Antibody Fv variants against a DUF951 domain-containing protein

Our target was a DUF951 domain-containing protein from Bacillota. The site comprised two cysteine-bearing loops and the strands beside them.

Target sequence: MLVRYEVGDIVKMKKSHPCGSDRWEITRTGIDFGLKCIGCGRYVLVPRPKFEKAVKEIVEHKAT

Starting Fv: VH: QVQLVQSGAEVKKPGASVKVSCKASGYTSTYHLMHWVRQAPGQGLEWMGWIAPADGKTNYAQKVQGRVTMTADTSTSTAYMDLRSLRSDDTAVYYCAREANGSFMSVWGQGTTVTVSS VL: DIVMTQTPLSLSVTPGQPASISCKSSQSLLYDDGANYLYWYLQKPGQPPQLLIYEASNRASGVPDRFSGSGSGTDFTLKISRVEAEDVGIYYCMQNFNGLGTFGQGTKVEIK

Predicted structure:
């Protein structure tokens, strides 16, 4: 079953960011994923395969 | 818009403890780090540590390691900084701060003055 | 700990003239994602600090364009192109590279 990632989802990564946080908000989906670190606000764009390999789990779906 | 509101001023004697609270309102996700920073009178900013409220993970500045405990109550969106074995040089304004809108430590509480005197 | 060293520690500036503040870190703040984890704050008298510049060179929302940040690695600069009376206060650089934040000593800017 394929995991469906949506803009606004919060994911936990397998490795921590230099700021100490491991939580990221998905800001864009598709061939590349936009991700914003929740600890420090850093934005990155990563290819979908690299993102899917790095993610541990979805911890929160889109905030209302 | 996130707002951080801190508890009121405290006067303490050396050897006592103080616990400062920081309540977040507005967008209140529990995944954001809450930082604590203090400033002694006439001095610069001193970073004290952070807490990740969702899992309780903390990281403390070496200078306060062993005397500080940072905690969070996610049900009330409130973070706490508890400083023990107070000394006169702990007299300072204590701030909480966190990320908002992609900007690191862009929202600050109003500050809590802690005065340690005999 | 990453040591952050600011120079000068005090500046007295004629209104309308430029100001420049240097911040040097004891180790590189450049991460492999291409960003420098260096931030500039202004603390006006009687106020909490406010963010001016994030990731070395990006102005925070609402910050006038007379403020600019530059530099990479270990050497960073904040410039104010034309100092105004409202710019008086203490400027701090801060690093967020290793999960253990540190501030520079601060640079007091005043109008002469």
């Amino acid at each position: 079953m394929l995991v469906r990632y949506e803009v606004g989802d919060i994911v936990k990564m397998k490795k921590s960011h230099p700021c100490g946080s491991d939580r990221w908000e998905i800001t864009r989906t598709g061939i590349d994923f936009g991700l914003k670190c929740i600890g420090c606000g850093r934005y990155v764009l990563v290819p979908r395969p690299k993102f899917e390999k790095a993610v541990k789990e979805i911890v929160e779906h889109k905030a209302t | 818009q996130v707002q951080l509101v801190q508890s009121g001023a405290e006067v303490k004697k050396p050897g006592a403890s103080v616990k400062v609270s920081c309540k977040a309102s507005g967008y209140t996700s529990t995944y954001h780090l809450m930082h604590w920073v203090r400033q002694a009178p006439g001095q610069g900013l001193e970073w004290m540590g952070w807490i990740a409220p969702a899992d309780g993970k903390t990281n403390y500045a070496q200078k306060v390691q062993g005397r500080v405990t940072m905690t969070a109550d996610t049900s009330t969106s409130t973070a706490y900084m508890d400083l023990r074995s107070l000394r006169s040089d702990d007299t300072a304004v204590y701030y909480c701060a966190r990320e908002a809108n992609g900007s690191f430590m862009s929202v600050w509480g109003q500050g809590t003055t802690v005065t340690v005197s005999s | 700990d990453i040591v952050m060293t600011q120079t000068p520690l005090s500046l007295s500036v004629t209104p309308g003239q430029p100001a420049s503040i240097s911040c040097k870190s004891s180790q590189s703040l450049l991460y492999d994602d291409g960003a420098n984890y260096l931030y500039w704050y202004l603390q006006k008298p009687g106020q909490p600090p406010q963010l001016l510049i994030y990731e070395a060179s990006n102005r925070a929302s609402g910050v006038p364009d007379r403020f600019s940040g530059s530099g990479s690695g270990t050497d960073f600069t904040l410039k104010i192109s034309r100092v105004e009376a409202e710019d008086v206060g203490i400027y701090y650089c801060m690093q967020n590279f290793n999960g253990l934040g540190t501030f520079g000593q601060g640079t007091k800017v005043e109008i002469k």

All effects on binding described here, like the structures, were computed rather than measured. HC and LC mark the binder's heavy- and light-chain residues, unmarked residues belong to the target, and numbering is sequential along each chain.

At the start, HC Y31 lay against I10, R23, I38, V59 and E60, while HC CDR3 met C40 and G41. The light chain covered H17 through C19 and flanked R42 with LC D33 and LC E55. Each candidate was built on and compared with the best design so far, the reference.

1. The first candidate, HC H32Y/LC Y39F, scored below the start. HC H32 had rested on I38, and LC Y39 had grazed C40. Neither replacement could be placed reliably, so the cause stayed open.

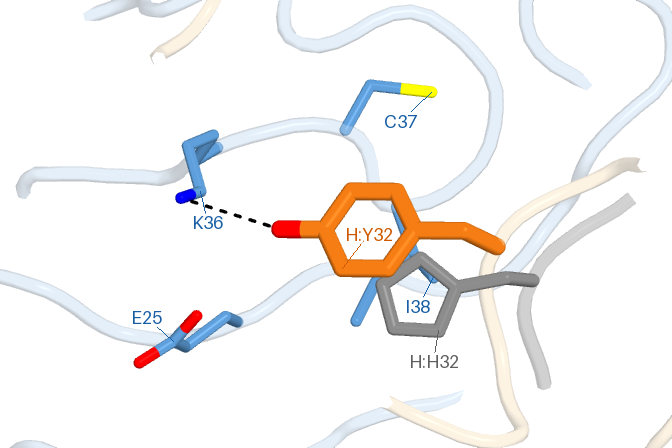
HC H32Y near target E25, K36, C37 and I38, with the old side chain gray, the new one orange and target residues blue. Throughout, dashed lines are the polar contacts of just the one model drawn; the text follows the consensus of the predictions, so the two can differ.

2. With HC E99W/LC N96S, predicted binding was essentially unchanged, and the start remained the reference. Tryptophan added G39 to the glutamate's contacts with C40 and G41, while serine only brushed C19, where asparagine had packed. The effects may have cancelled.

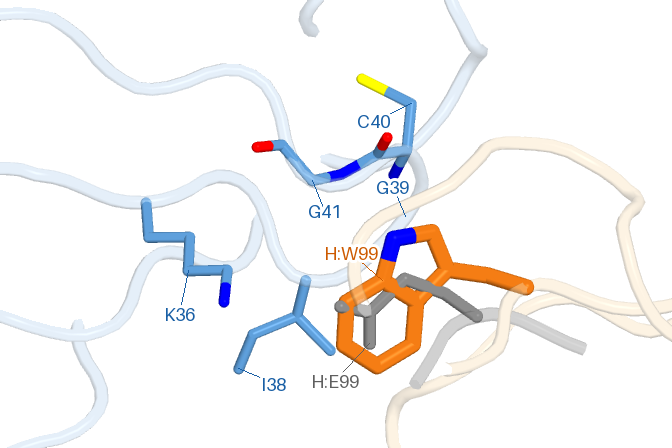
HC E99W beside target G39, C40 and G41.

3. HC E99T/LC F97L improved predicted binding and became the reference. Threonine in HC CDR3 gave up G41 but hydrogen-bonded to the G39 backbone, a natural partner for a short hydroxyl side chain. Leucine in LC CDR3 settled against P18, which phenylalanine had hardly reached. Either swap, or both, could have helped.

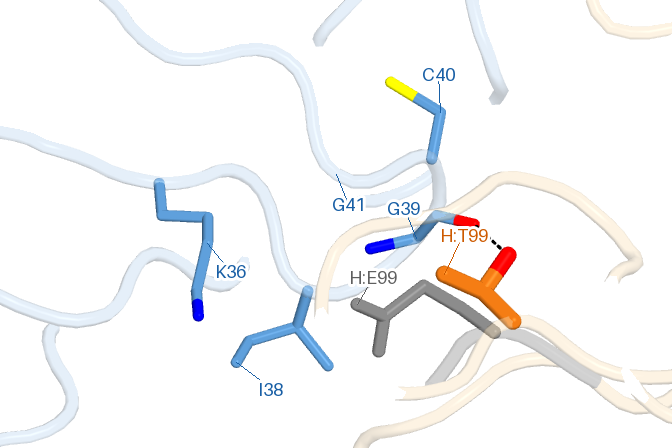
HC E99T beside target G39, C40 and G41.

4. Predicted affinity decreased with HC Y31K. The CDR1 tyrosine had covered I10, R23, V59 and E60 and hydrogen-bonded to the V59 backbone. Lysine's position was uncertain, but a flexible cation probably made a poor substitute for a ring beside R23.

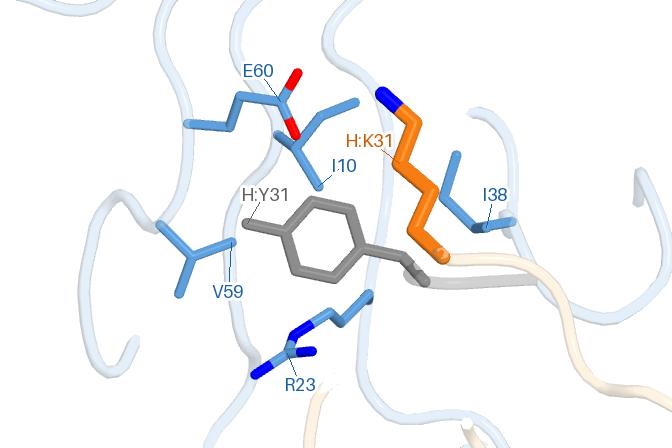
HC Y31K among target I10, R23, V59 and E60.

5. LC Y37N scored far below the reference. This CDR1 tyrosine had hydrogen-bonded to H17 while leaning on both H17 and R42. Asparagine could not be modelled with confidence; presumably it was too short to span the two.

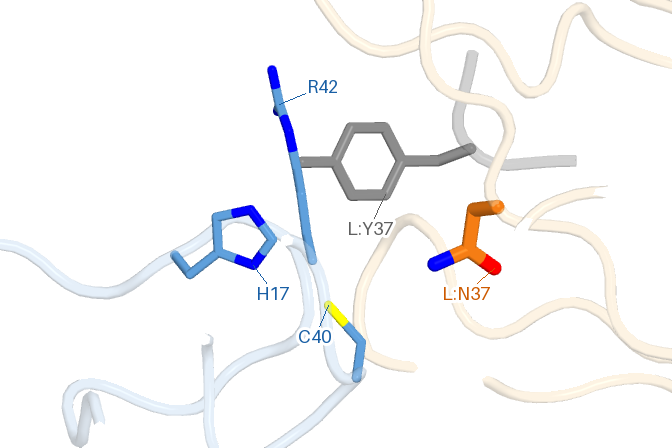
LC Y37N with target H17, C40 and R42.

6. The pair LC Y31F/LC D33I reduced predicted binding. The tyrosine had lain on P18, and the aspartate had held R42 through a salt bridge and a backbone hydrogen bond. No dependable geometry emerged. Losing the charge was a plausible cost, though neither swap was isolated.

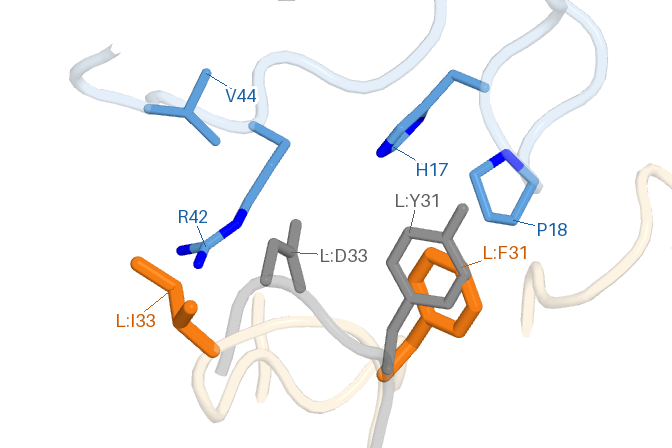
LC Y31F/LC D33I near target H17, P18, R42 and V44.

7. HC T99L was inferior by the score. Leucine kept C40 but lost both packing and hydrogen bonding at G39, suggesting that threonine's hydroxyl mattered. A new salt bridge from HC D55 to R23 did not make up the difference.

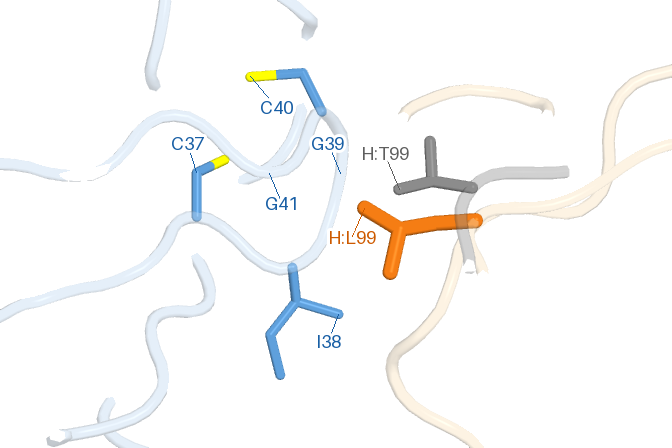
HC T99L beside target G39, C40 and G41.

8. For LC D33E/LC Y37M, predicted affinity decreased. Glutamate preserved the charge but lost the salt bridge, only skimming R42 and V44. Methionine still met H17, without tyrosine's hydrogen bond or R42 contact. The looser hold on these residues apparently outweighed a new backbone hydrogen bond between LC N98 and P18.

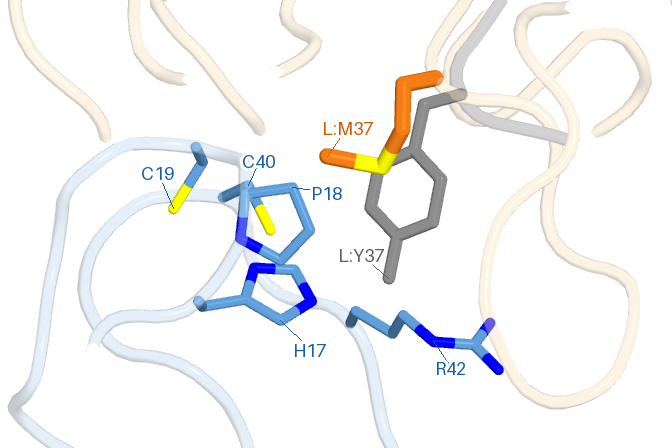
LC Y37M near target H17, P18 and R42.

9. Next, HC Y31V/LC L97W scored below the reference. Valine touched I10, R23 and I38 but no longer V59 or E60, and tryptophan, despite its size, scarcely met P18. Either loss might have been responsible; LC E55 meanwhile gained packing against R42.

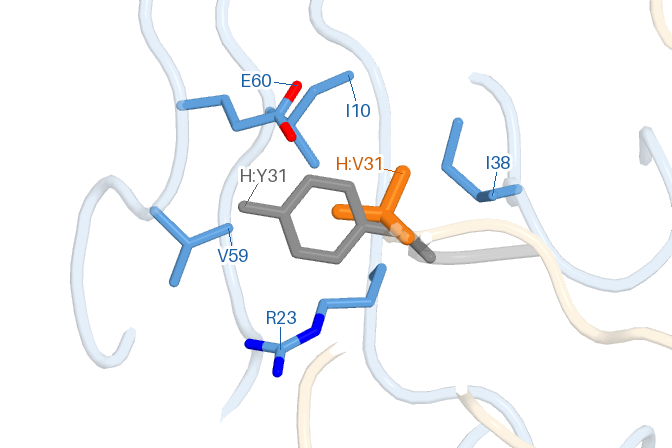
HC Y31V among target I10, R23, I38, V59 and E60.

10. Predicted binding was reduced by LC A35Q/LC N98F. Alanine had sat against R42, and asparagine at the fringe of P18. Larger side chains may have crowded these loops, but the model was too uncertain to show it.

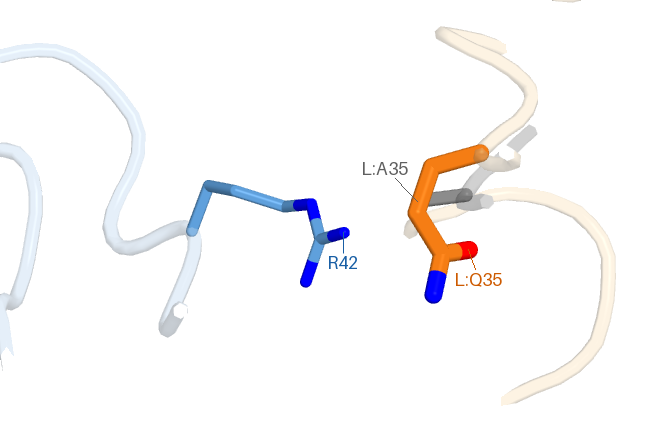
LC A35Q next to target R42.

11. HC F104I/LC Y37H came out inferior by the score. Isoleucine retained phenylalanine's contact with C40, whereas histidine lost R42 and the H17 hydrogen bond, merely grazing H17 and P18. That made the LC swap the likelier cause, although LC D33 picked up an H17 hydrogen bond and packing against R42.

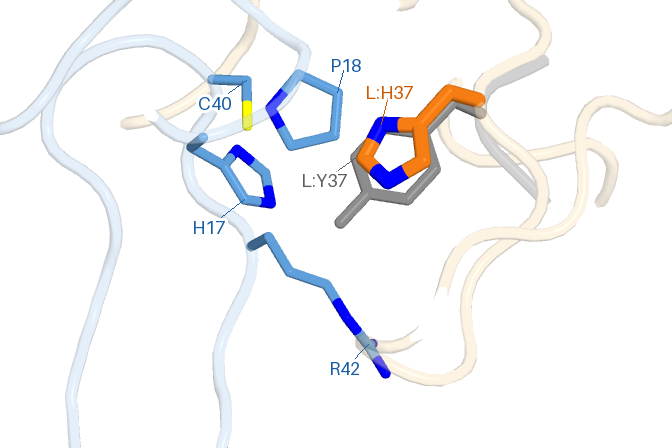
LC Y37H with target H17, P18, C40 and R42.

12. With LC G99E, predicted affinity increased, and the swap was carried forward. The backbone hydrogen bond to P18 survived, and the new CDR3 side chain lay against G20, plausibly filling space that glycine had left empty. The salt bridge from HC D55 to R23 also appeared and may have contributed.

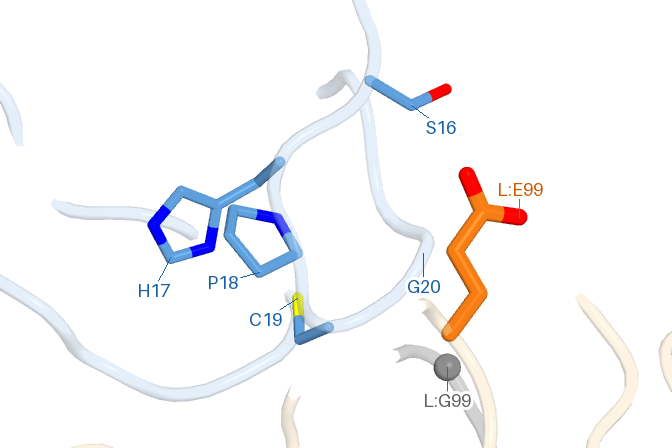
LC G99E along target S16 through G20.

13. LC Y31M/LC Y37D sharply reduced predicted binding. It removed the ring on P18 together with the ring spanning H17 and R42. Neither new residue had a trustworthy placement, but the result fitted the earlier signs that tyrosine suited LC position 37.

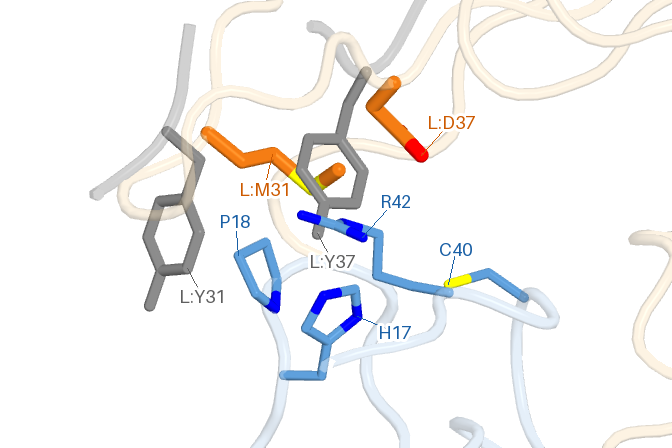
LC Y31M/LC Y37D near target H17, P18 and R42.

14. The candidate HC L33T/HC G102M was far inferior by the score. Leucine had rested on S21, while glycine had only brushed K36, C40 and G41. With the new geometry unresolved, these modest contacts did not explain so large a drop.

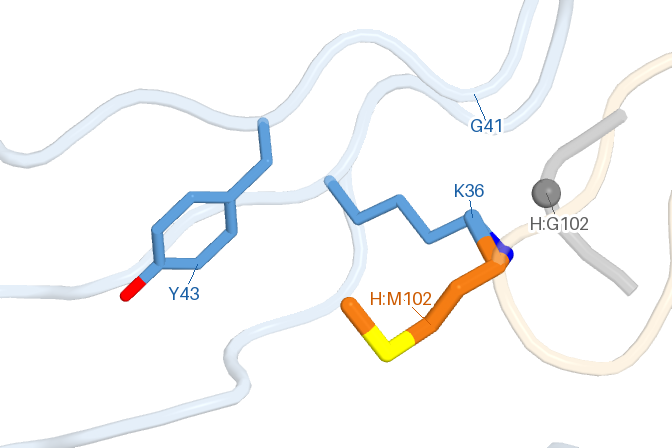
HC G102M near target K36, G41 and Y43.

15. HC H32L/HC G102W scored about level with the reference and was not kept. Leucine took over histidine's contact with I38, and tryptophan spread across E25, K36, C37, I38 and G41. There was evidently room for bulk at HC position 102, yet the wider contact brought no net gain in this pairing.

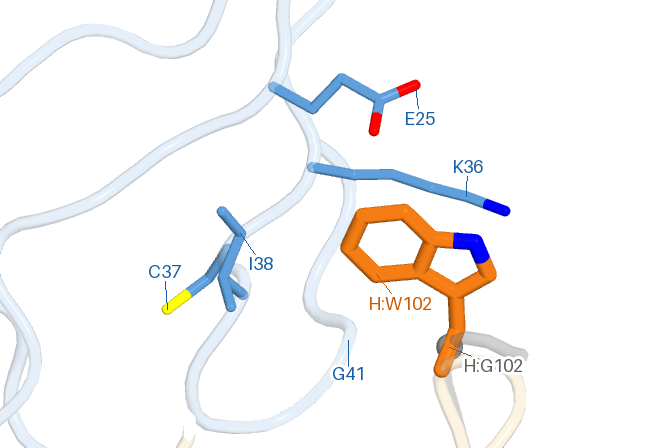
HC G102W with target E25, K36, C37, I38 and G41.

16. HC Y31H scored above the reference and replaced it. Tyrosine had by then been hydrogen-bonding to E60. Histidine bonded to both E60 and R23 while still lying against I10, R23 and V59. A compact polar ring seemed to suit this mixed charged and hydrophobic patch.

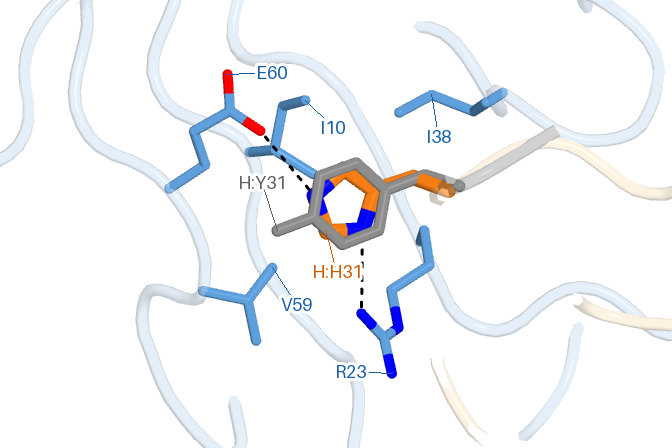
HC Y31H among target I10, R23, V59 and E60.

17. Predicted affinity decreased steeply with LC Y31R/LC E99D. Arginine found no stable contact where tyrosine had covered P18. Aspartate hydrogen-bonded to the G20 backbone, but the backbone bond to P18 vanished. LC L97 also left P18, and LC Y37 left R42, suggesting a wider loosening that could not be assigned to either swap.

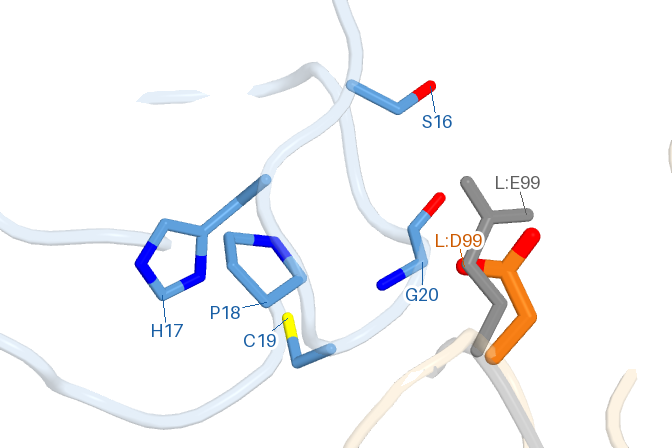
LC E99D along target S16 through G20.

The best design was candidate 16, carrying HC Y31H/HC E99T/LC F97L/LC G99E. It scored far above the start, and its interface was predicted with moderate confidence.

Final Fv: VH: QVQLVQSGAEVKKPGASVKVSCKASGYTSTHHLMHWVRQAPGQGLEWMGWIAPADGKTNYAQKVQGRVTMTADTSTSTAYMDLRSLRSDDTAVYYCARTANGSFMSVWGQGTTVTVSS VL: DIVMTQTPLSLSVTPGQPASISCKSSQSLLYDDGANYLYWYLQKPGQPPQLLIYEASNRASGVPDRFSGSGSGTDFTLKISRVEAEDVGIYYCMQNLNELGTFGQGTKVEIK

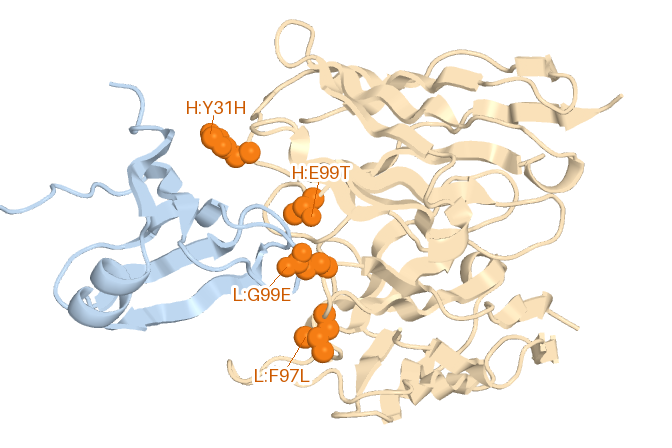
The final complex, with the target pale blue, the binder pale orange and side chains differing from the start as orange spheres.

So what did this target want? On the heavy chain, the predictions favored a hydrogen-bonding ring at HC position 31, best of all histidine, facing R23 and E60, and a small hydroxyl side chain at HC position 99 for the G39 backbone. On the light chain, they favored LC Y37 across H17 and R42, with LC D33 and LC E55 pairing with that arginine. The best models surrounded P18 with LC Y31, LC L97 and the backbone of LC E99, whose side chain reached G20.

The predictions argued against lysine at HC position 31, leucine at HC position 99 and, above all, replacing LC Y37. Candidates altering LC Y31 or LC D33 also scored lower, though always alongside another swap. Added bulk was no guarantee of better predicted binding; the gains came with modestly sized side chains that added a hydrogen bond or a close fit while preserving the contacts at H17, P18 and R42.